A binder for this site had to handle mixed chemistry: the exposed backbone of a β-strand, which needs hydrogen-bond partners, lay beside helices where charged and amide side chains mingled with hydrophobic ones. The target was a type II toxin-antitoxin system RelE/ParE family toxin from Chitinophagaceae, possibly a single domain of it, and the binder was a nanobody. All the structures and binding changes here came from computation, and none was observed experimentally.

Target sequence: MTYIIVYVTTAEKELSKLPENEFIKIQNAINSLSENPFPPGHIKLEGAKEKLYRIRKGNYRIIYSVQKNIITITILKIGHRKDVYRP

Starting nanobody: QVQLVESGGGLVRPGGSLRLSCAASGSTSGIMMMGWYRQAPGKQRELVARILSDGDAYYADSVKGRFTISRDNAKNAVYLQMNSLKPEDTAVYYCNALANLYILETYWGQGTQVTVSS

The two are predicted to dock like this:
């Protein structure tokens, strides 16, 4: 099953600011979620009203949601590991 | 699919100006951001500027204050105004678009040559 990937405005802006070599890696990692939204190393984040997940790629963390009923992944946040994340 | 066509390159003296244009066609409703990259002979391609659909723009440090990227959403076009050109700006300039149909994909134009020389 192939999921549609959408980006909220915050994630678009975070993506646009990535260094070029990181941009390509992050783009590829996110695109791979369309074939498998739960890759090795994903984590379910507890405490959110909706089900949220996190994956890592290098020094970056990607927070996303999965809505199986509409076969959609929403990218919510892309940030460097040194930044403080709040789910 | 997205097709990108650049124009506006040429030969200019140091201190001069050029304006590059890039028109997008095809499946343009999914374009999330557009930008300009450049590649000098023997060097890696590097980001020059990006612009989001809301008009927010980001620049490489080497061009800040000299280059301005702008966008016409109705025409699906992006522009690069290049002022105070230096010999170091000599490169092939490529238009780039990131389009999100079902996943995010990158599209490239064929490039336009900019040469800054005495």
């Amino acid at each position: 099953m192939t999921y549609i990937i959408v980006y909220v405005t915050t994630a678009e802006k975070e993506l646009s600011k990535l260094p070029e070599n990181e941009f390509i890696k992050i783009q590829n990692a996110i695109n791979s979620l369309s074939e498998n939204p739960f890759p090795p190393g994903h984590i379910k984040l507890e405490g959110a009203k909706e089900k949220l997940y996190r994956i890592r790629k290098g020094n970056y963390r990607i927070i996303y949601s999965v809505q199986k009923n509409i076969i959609t992944i929403t990218i919510l946040k892309i940030g460097h590991r040194k930044d403080v994340y709040r789910p | 699919q997205v097709q990108l066509v650049e124009s506006g390159g040429g030969l200019v003296r140091p201190g001069g100006s050029l304006r590059l244009s890039c028109a997008a066609s095809g499946s343009t409703s999914g374009i999330m951001m557009m930008g300009w990259y450049r590649q000098a002979p023997g060097k890696q391609r590097e980001l020059v500027a990006r612009i989001l659909s809301d008009g927010d723009a980001y620049y490489a440090d080497s061009v800040k204050g000299r280059f301005t990227i702008s966008r016409d959403n109705a025409k699906n076009a992006v522009y690069l105004q290049m002022n105070s050109l230096k010999p170091e700006d000599t490169a092939v300039y490529y238009c780039n678009a990131l389009a999100n149909l079902y996943i995010l994909e990158t599209y490239w134009g064929q490039g336009t040559q900019v040469t800054v020389s005495s």

Residues are numbered sequentially along each chain, not by an antibody scheme. In the starting model, the nanobody's CDR3 ran along the target strand at I5 and reached the helical residues F23, Q27 and N31. CDR1, CDR2 and framework Y37 covered the target from Y7 to E20. Each mutant was made from the best nanobody so far, the incumbent, and compared with it.

## M32→Y

The nanobody's M32, in CDR1, lay against target Y7 and E12, where strand met helix. With tyrosine there, predicted binding was greatly reduced. The mutant could not be placed reliably on the target, so its contacts were unknown. A broad, rigid ring may not have fitted a space that a flexible methionine could follow.

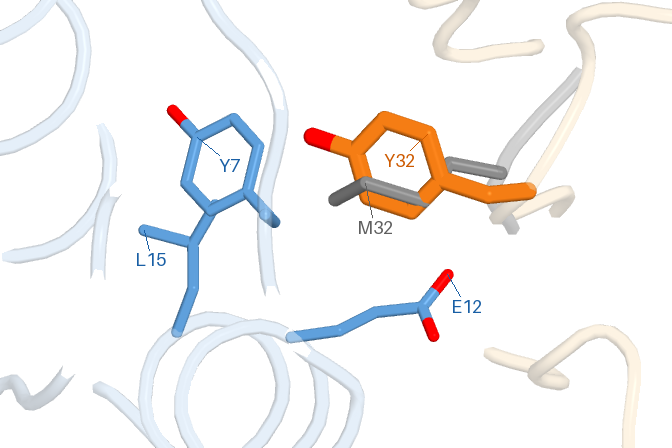
M32→Y beside target Y7, E12 and L15, with the old side chain gray, the new one orange and target residues blue. The close-ups each come from a single predicted structure, whose polar contacts are dashed; the text counts only contacts that most of the models share.

## R50→Y

R50, in CDR2, formed a salt bridge with target E20, hydrogen-bonded to the backbone of S16 and L18, and leaned on S16 and F23. Tyrosine was predicted to diminish binding severely. No trustworthy binding geometry emerged, but a neutral ring could hardly have replaced the charge and hydrogen-bond donors of a guanidinium group.

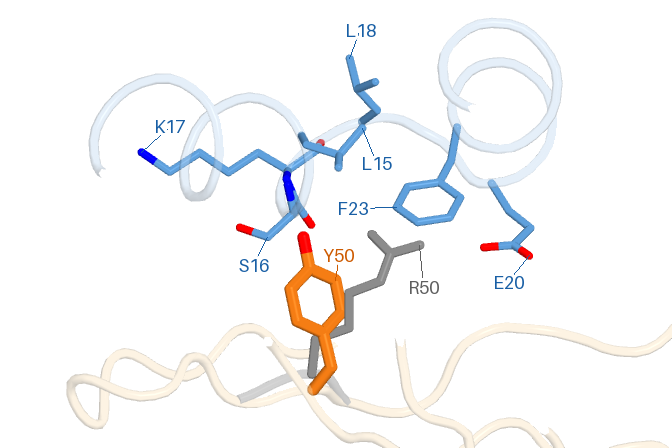
R50→Y, laid onto the earlier design's pose, with target S16, L18, E20 and F23.

## M32→K

Lysine replaced the methionine that touched target Y7 and E12. This mutant was expected to be a weaker binder, and its placement was uncertain. Although lysine is flexible and might have paired with E12, the cost of partly burying its charge perhaps outweighed any attraction.

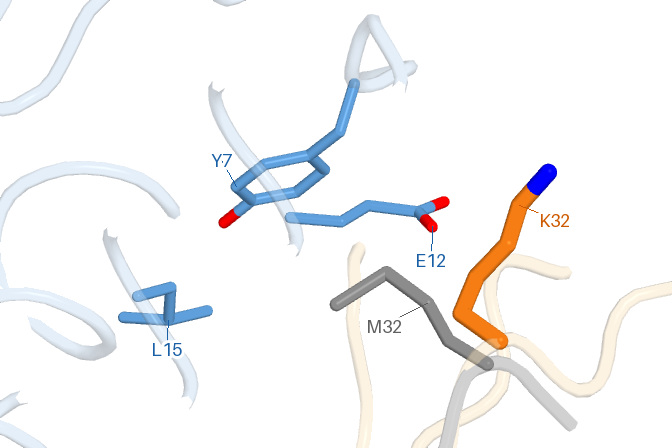
M32→K near target Y7, E12 and L15.

## M32→H

Histidine put a compact, polar ring in place of the same methionine, next to target Y7 and E12. Predicted binding fell sharply, again without a dependable model of the complex. Both rings had fared worse than lysine, suggesting that the position preferred a flexible chain, ideally an uncharged one.

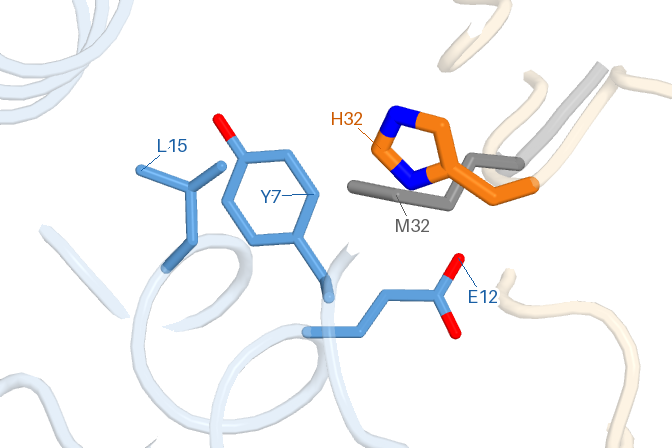
M32→H near target Y7, E12 and L15.

## T106→L

T106, in CDR3, hydrogen-bonded to target Q27, which a leucine side chain cannot do. Predicted binding was essentially unchanged. The leucine rested against target F23 instead. Elsewhere, target E20 exchanged the nanobody's Y37 and R50 for a salt bridge with R45, and the nanobody's S53 gained hydrogen bonds to target E12. Gains and losses apparently balanced, and the incumbent kept T106.

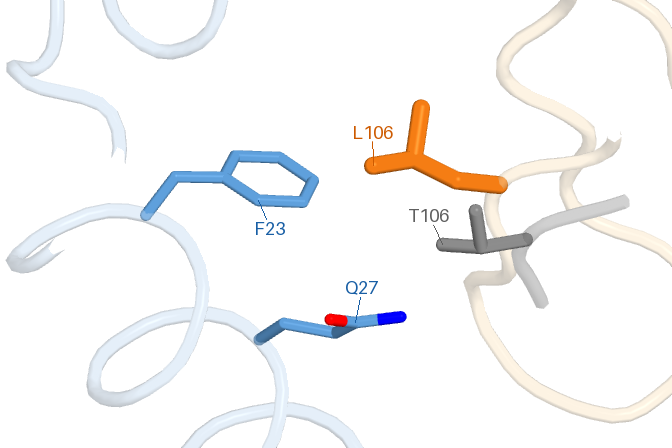
T106→L with target F23 and Q27.

## Y58→N

The ring of Y58, in CDR2, lay over target S16 and K17. Changing it to the smaller asparagine was predicted to boost binding substantially, and this mutant became the incumbent. N58 only grazed those two residues, so added contact did not explain the gain. Possibly a small amide suited this polar stretch of helix better than a bulky ring.

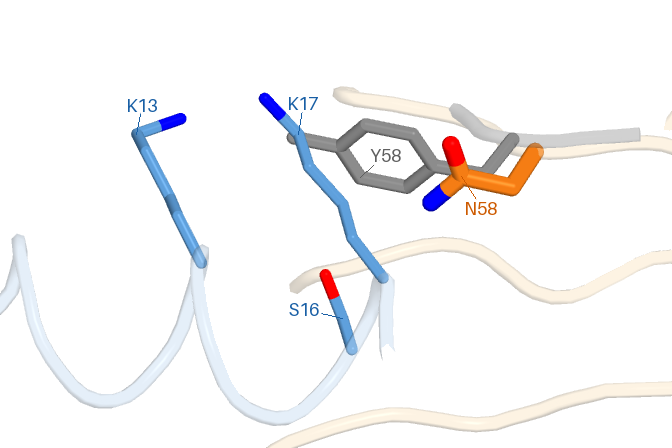
Y58→N with target K13, S16 and K17.

## N100→F

On the new N58 background, CDR3's N100 hydrogen-bonded to the backbone of target I5 and touched Y7. The phenylalanine mutant was expected to be a much weaker binder. Its ring met target I5 and V6, but the hydrogen bond was gone, and the nanobody's I103 lost touch with I5. Hydrophobic contact seemed a poor substitute for satisfying the strand's backbone.

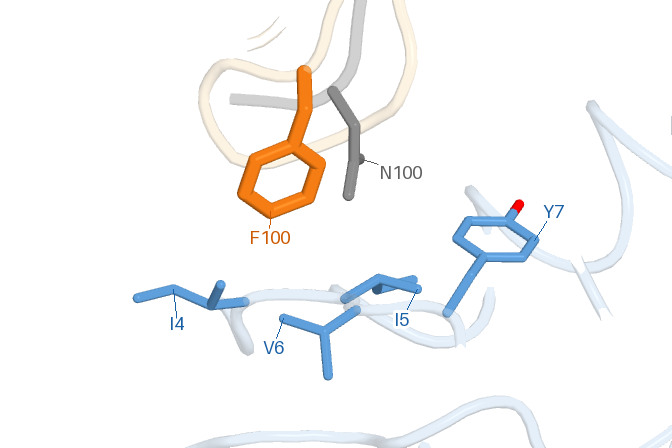
N100→F along target I4, I5, V6 and Y7.

## Y102→L

In the incumbent, Y102 of CDR3 touched target T2 and made a main-chain hydrogen bond with I5. With leucine, predicted binding was reduced. L102 merely brushed target Y3 and I5. The nanobody's R50 also lost its salt bridge to target E20, and both it and M33 left F23, despite new contacts from S53 and L104. The aromatic ring may have helped seat the loop on the strand.

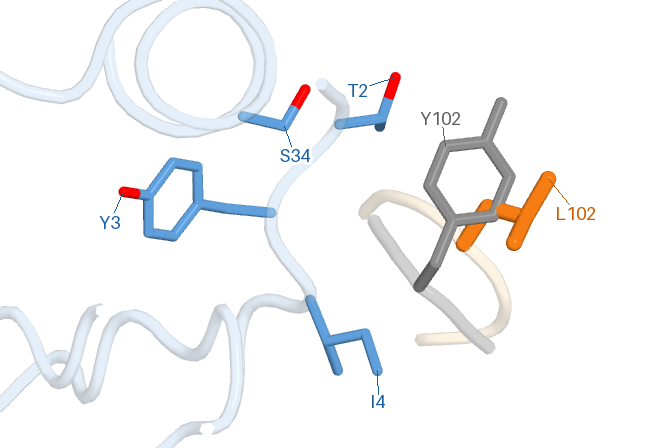
Y102→L near target T2, Y3, I4 and S34.

## R50→P

Proline replaced the arginine, which at this stage bonded to the backbone of target S16, paired with E20 and touched S16 and F23. The change was predicted to diminish binding greatly. P50 made no lasting contact, and the nanobody's Y37 also lost target E20, although R45 picked it up. Proline offered neither reach nor charge, and may also have strained the nanobody's own strand.

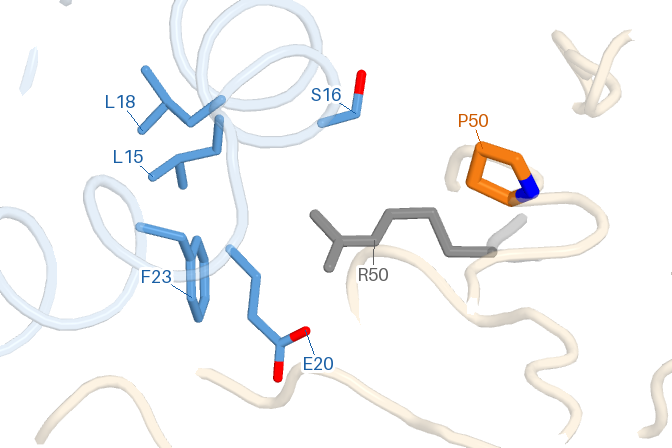
R50→P facing target S16, E20 and F23.

## R50→Q

Glutamine offered a neutral hydrogen-bond donor where arginine had engaged target S16, E20 and F23. Predicted binding was far poorer. Q50 only skimmed S16, and once more the nanobody's Y37 released E20 while R45 paired with it. Polarity alone seemed insufficient, and the substitute salt bridge did not make up the loss.

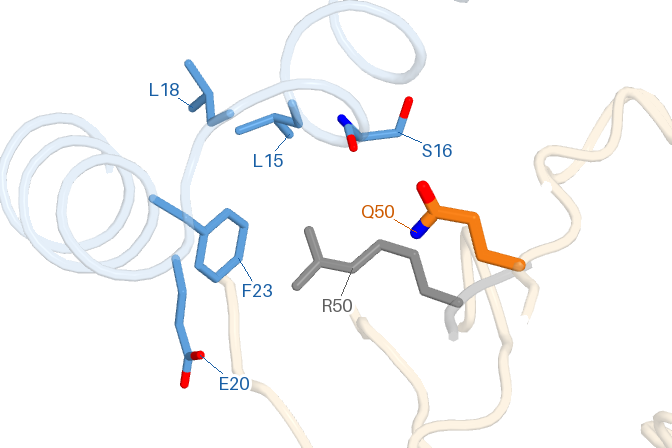
R50→Q facing target S16, E20 and F23.

## L52→I

L52, in CDR2, sat against target K13 and S16; isoleucine has the same size but branches nearer the backbone. Predicted binding was improved, and the new incumbent carried I52 along with N58. I52 touched only K13, while the nanobody's M33 gained target L15, and Y102 and I103 lost their side-chain contacts with T2 and I5, respectively. The altered shape may have let CDR1 settle closer to the helix, though the contacts gave no clear explanation.

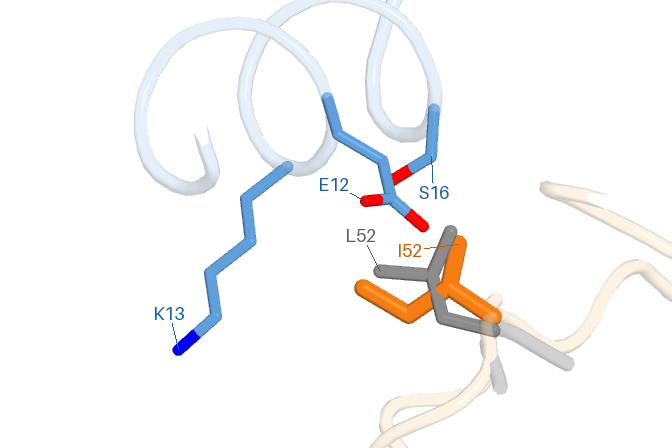
L52→I with target E12, K13 and S16.

## L98→V

L98, in CDR3, made a hydrophobic contact with target F23. Shortening it to valine gave what was expected to be a far weaker binder. V98 still reached F23, but the nanobody's R50 no longer did, and Y102 came off target I4. Leucine's extra length probably supported the fit around the phenylalanine in a way that simple contact did not.

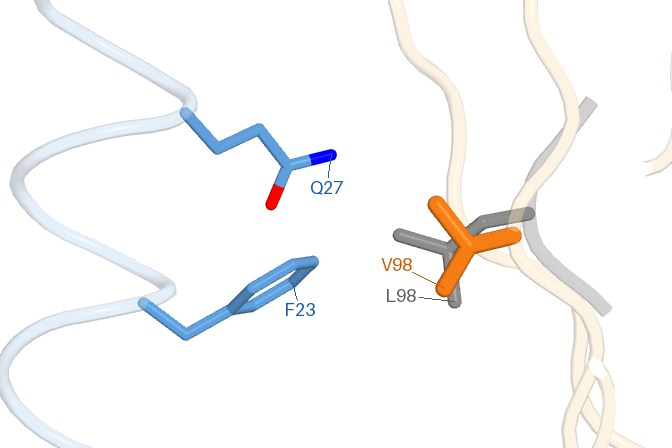
L98→V beside target F23 and Q27.

## M33→I

By now M33, in CDR1, stretched across target E12, L15, S16 and F23. Isoleucine was predicted to diminish binding. It kept S16 and F23 but fell short of E12 and L15, suggesting that a long, unbranched chain was needed to span this surface between the helices.

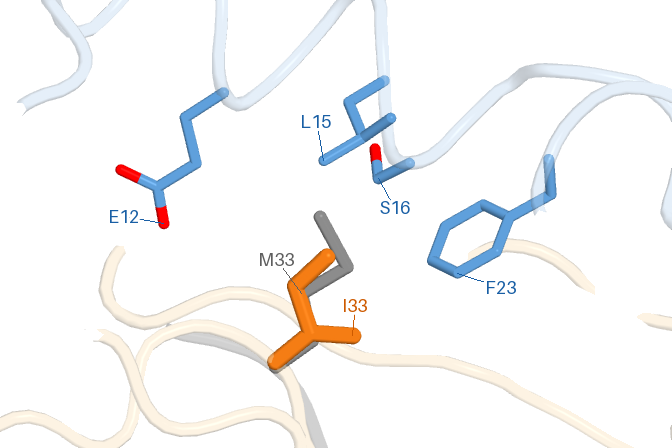
M33→I with target E12, L15, S16 and F23.

## R50→K

Lysine preserved the positive charge of the arginine that bound target E20 and the S16 backbone and lay against S16 and F23. Predicted binding was strongly reduced. K50 kept both the salt bridge and the hydrogen bond, yet lost the packing against S16 and F23, and the nanobody's M33 lost target L15. Taken with the other changes here, this suggested that arginine's flat guanidinium group mattered for its shape as well as its charge.

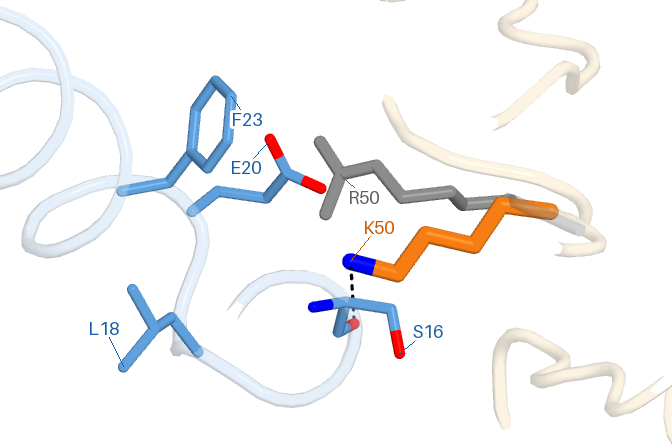
R50→K with target S16, L18, E20 and F23.

## I103→S

The incumbent's I103, in CDR3, rested on target N31. A small, polar serine there was expected to make a weaker binder. S103 still touched N31, so the contacts did not account for the drop; serine may have buried less surface or left the loop more mobile.

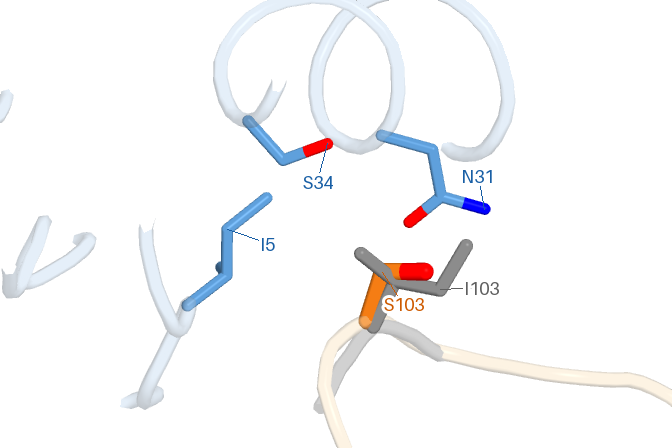
I103→S near target I5, N31 and S34.

## I103→K

Lysine brought length and charge to the place where isoleucine met target N31. This was predicted to diminish binding heavily. K103 stayed against N31, but its neighbor Y102 lost both target I4 and the main-chain bond to I5, while D56 and L104 added contacts elsewhere. As with serine, a polar replacement seemed ill suited, and this one apparently disturbed the strand pairing too.

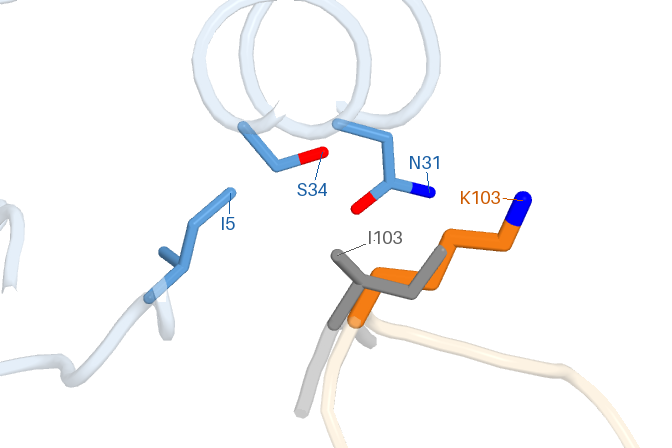
I103→K near target I5, N31 and S34.

## D54→F

D54, in CDR2, formed a salt bridge with target K13. With phenylalanine in its place, predicted binding was about the same. The ring lay against target T9 and E12 instead, and this packing perhaps offset an ion pair that was worth little in water. D54 stayed in the incumbent.

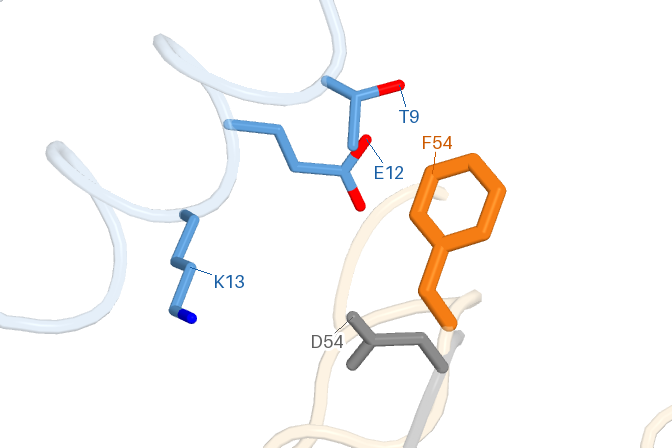
D54→F with target T9, E12 and K13.

## N100→G

Glycine removed the side chain that bonded to the backbone of target I5 and touched Y7. Predicted binding was much reduced. G100 had no consistent contact, and gains by the nanobody's R50, D56 and L98 did not compensate. Since both a large ring and no side chain had fared badly, the amide's hydrogen bond was the likely common loss.

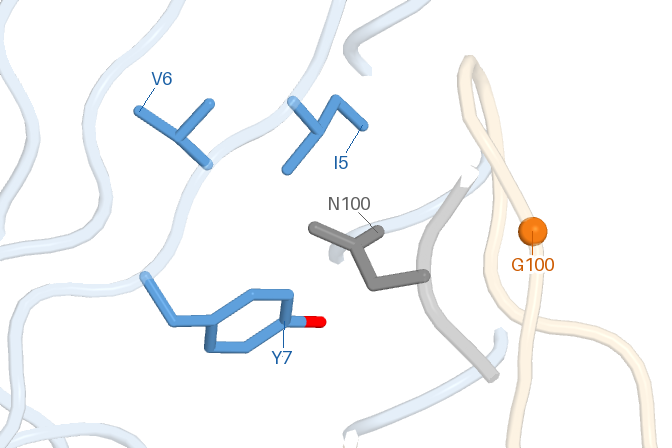
N100→G beside target I5, V6 and Y7.

## M33→Y

Tyrosine took the place of the methionine spanning target E12, L15, S16 and F23. The mutant was expected to be a considerably weaker binder. Y33 touched only L15 and S16; the nanobody's R50 lost target E20 and F23, and Y102 lost I4. Like isoleucine, the ring could not cover methionine's footprint, and its bulk probably displaced the nearby arginine as well.

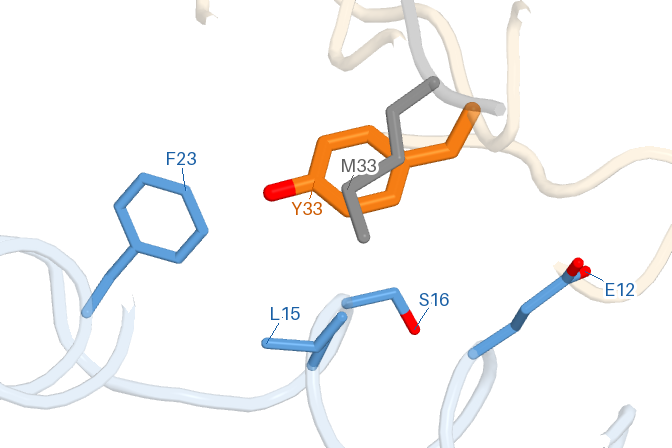
M33→Y with target E12, L15, S16 and F23.

## The resulting design

The best design overall carried Y58→N and L52→I, both in CDR2. Its interface was modelled with confidence, and it was expected to be a much stronger binder than the starting nanobody.

Final nanobody: QVQLVESGGGLVRPGGSLRLSCAASGSTSGIMMMGWYRQAPGKQRELVARIISDGDANYADSVKGRFTISRDNAKNAVYLQMNSLKPEDTAVYYCNALANLYILETYWGQGTQVTVSS

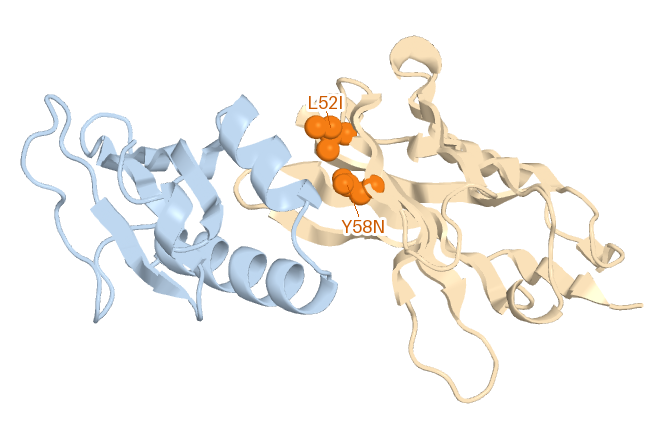
The whole final complex, with the target pale blue, the binder pale orange and the side chains that differ from the start as orange spheres.

## What the target wanted

The predictions favored arginine at binder position 50, where one side chain paired with target E20, bonded to the S16 backbone and lay against F23. Even lysine was a poor substitute. Around it they favored flexible, uncharged methionines at 32 and 33, covering the target from Y7 to F23, and leucine rather than valine at 98, against F23.

Along the target strand, they favored asparagine at binder position 100 to hydrogen-bond with the I5 backbone, tyrosine at 102 with its main chain paired to I5, and hydrophobic isoleucine at 103 beside N31. Over the helix bearing target K13 and K17, they preferred a β-branched isoleucine at binder position 52 and a small amide at 58. Positions 54 and 106 were more forgiving, each trading a polar bond for hydrophobic contact with little predicted effect.

The changes to avoid were rings in place of the CDR1 methionines, lysine at binder positions 32 or 103, shorter side chains at 33, 98 or 103, and any that gave up the arginine at 50 or the amide at 100.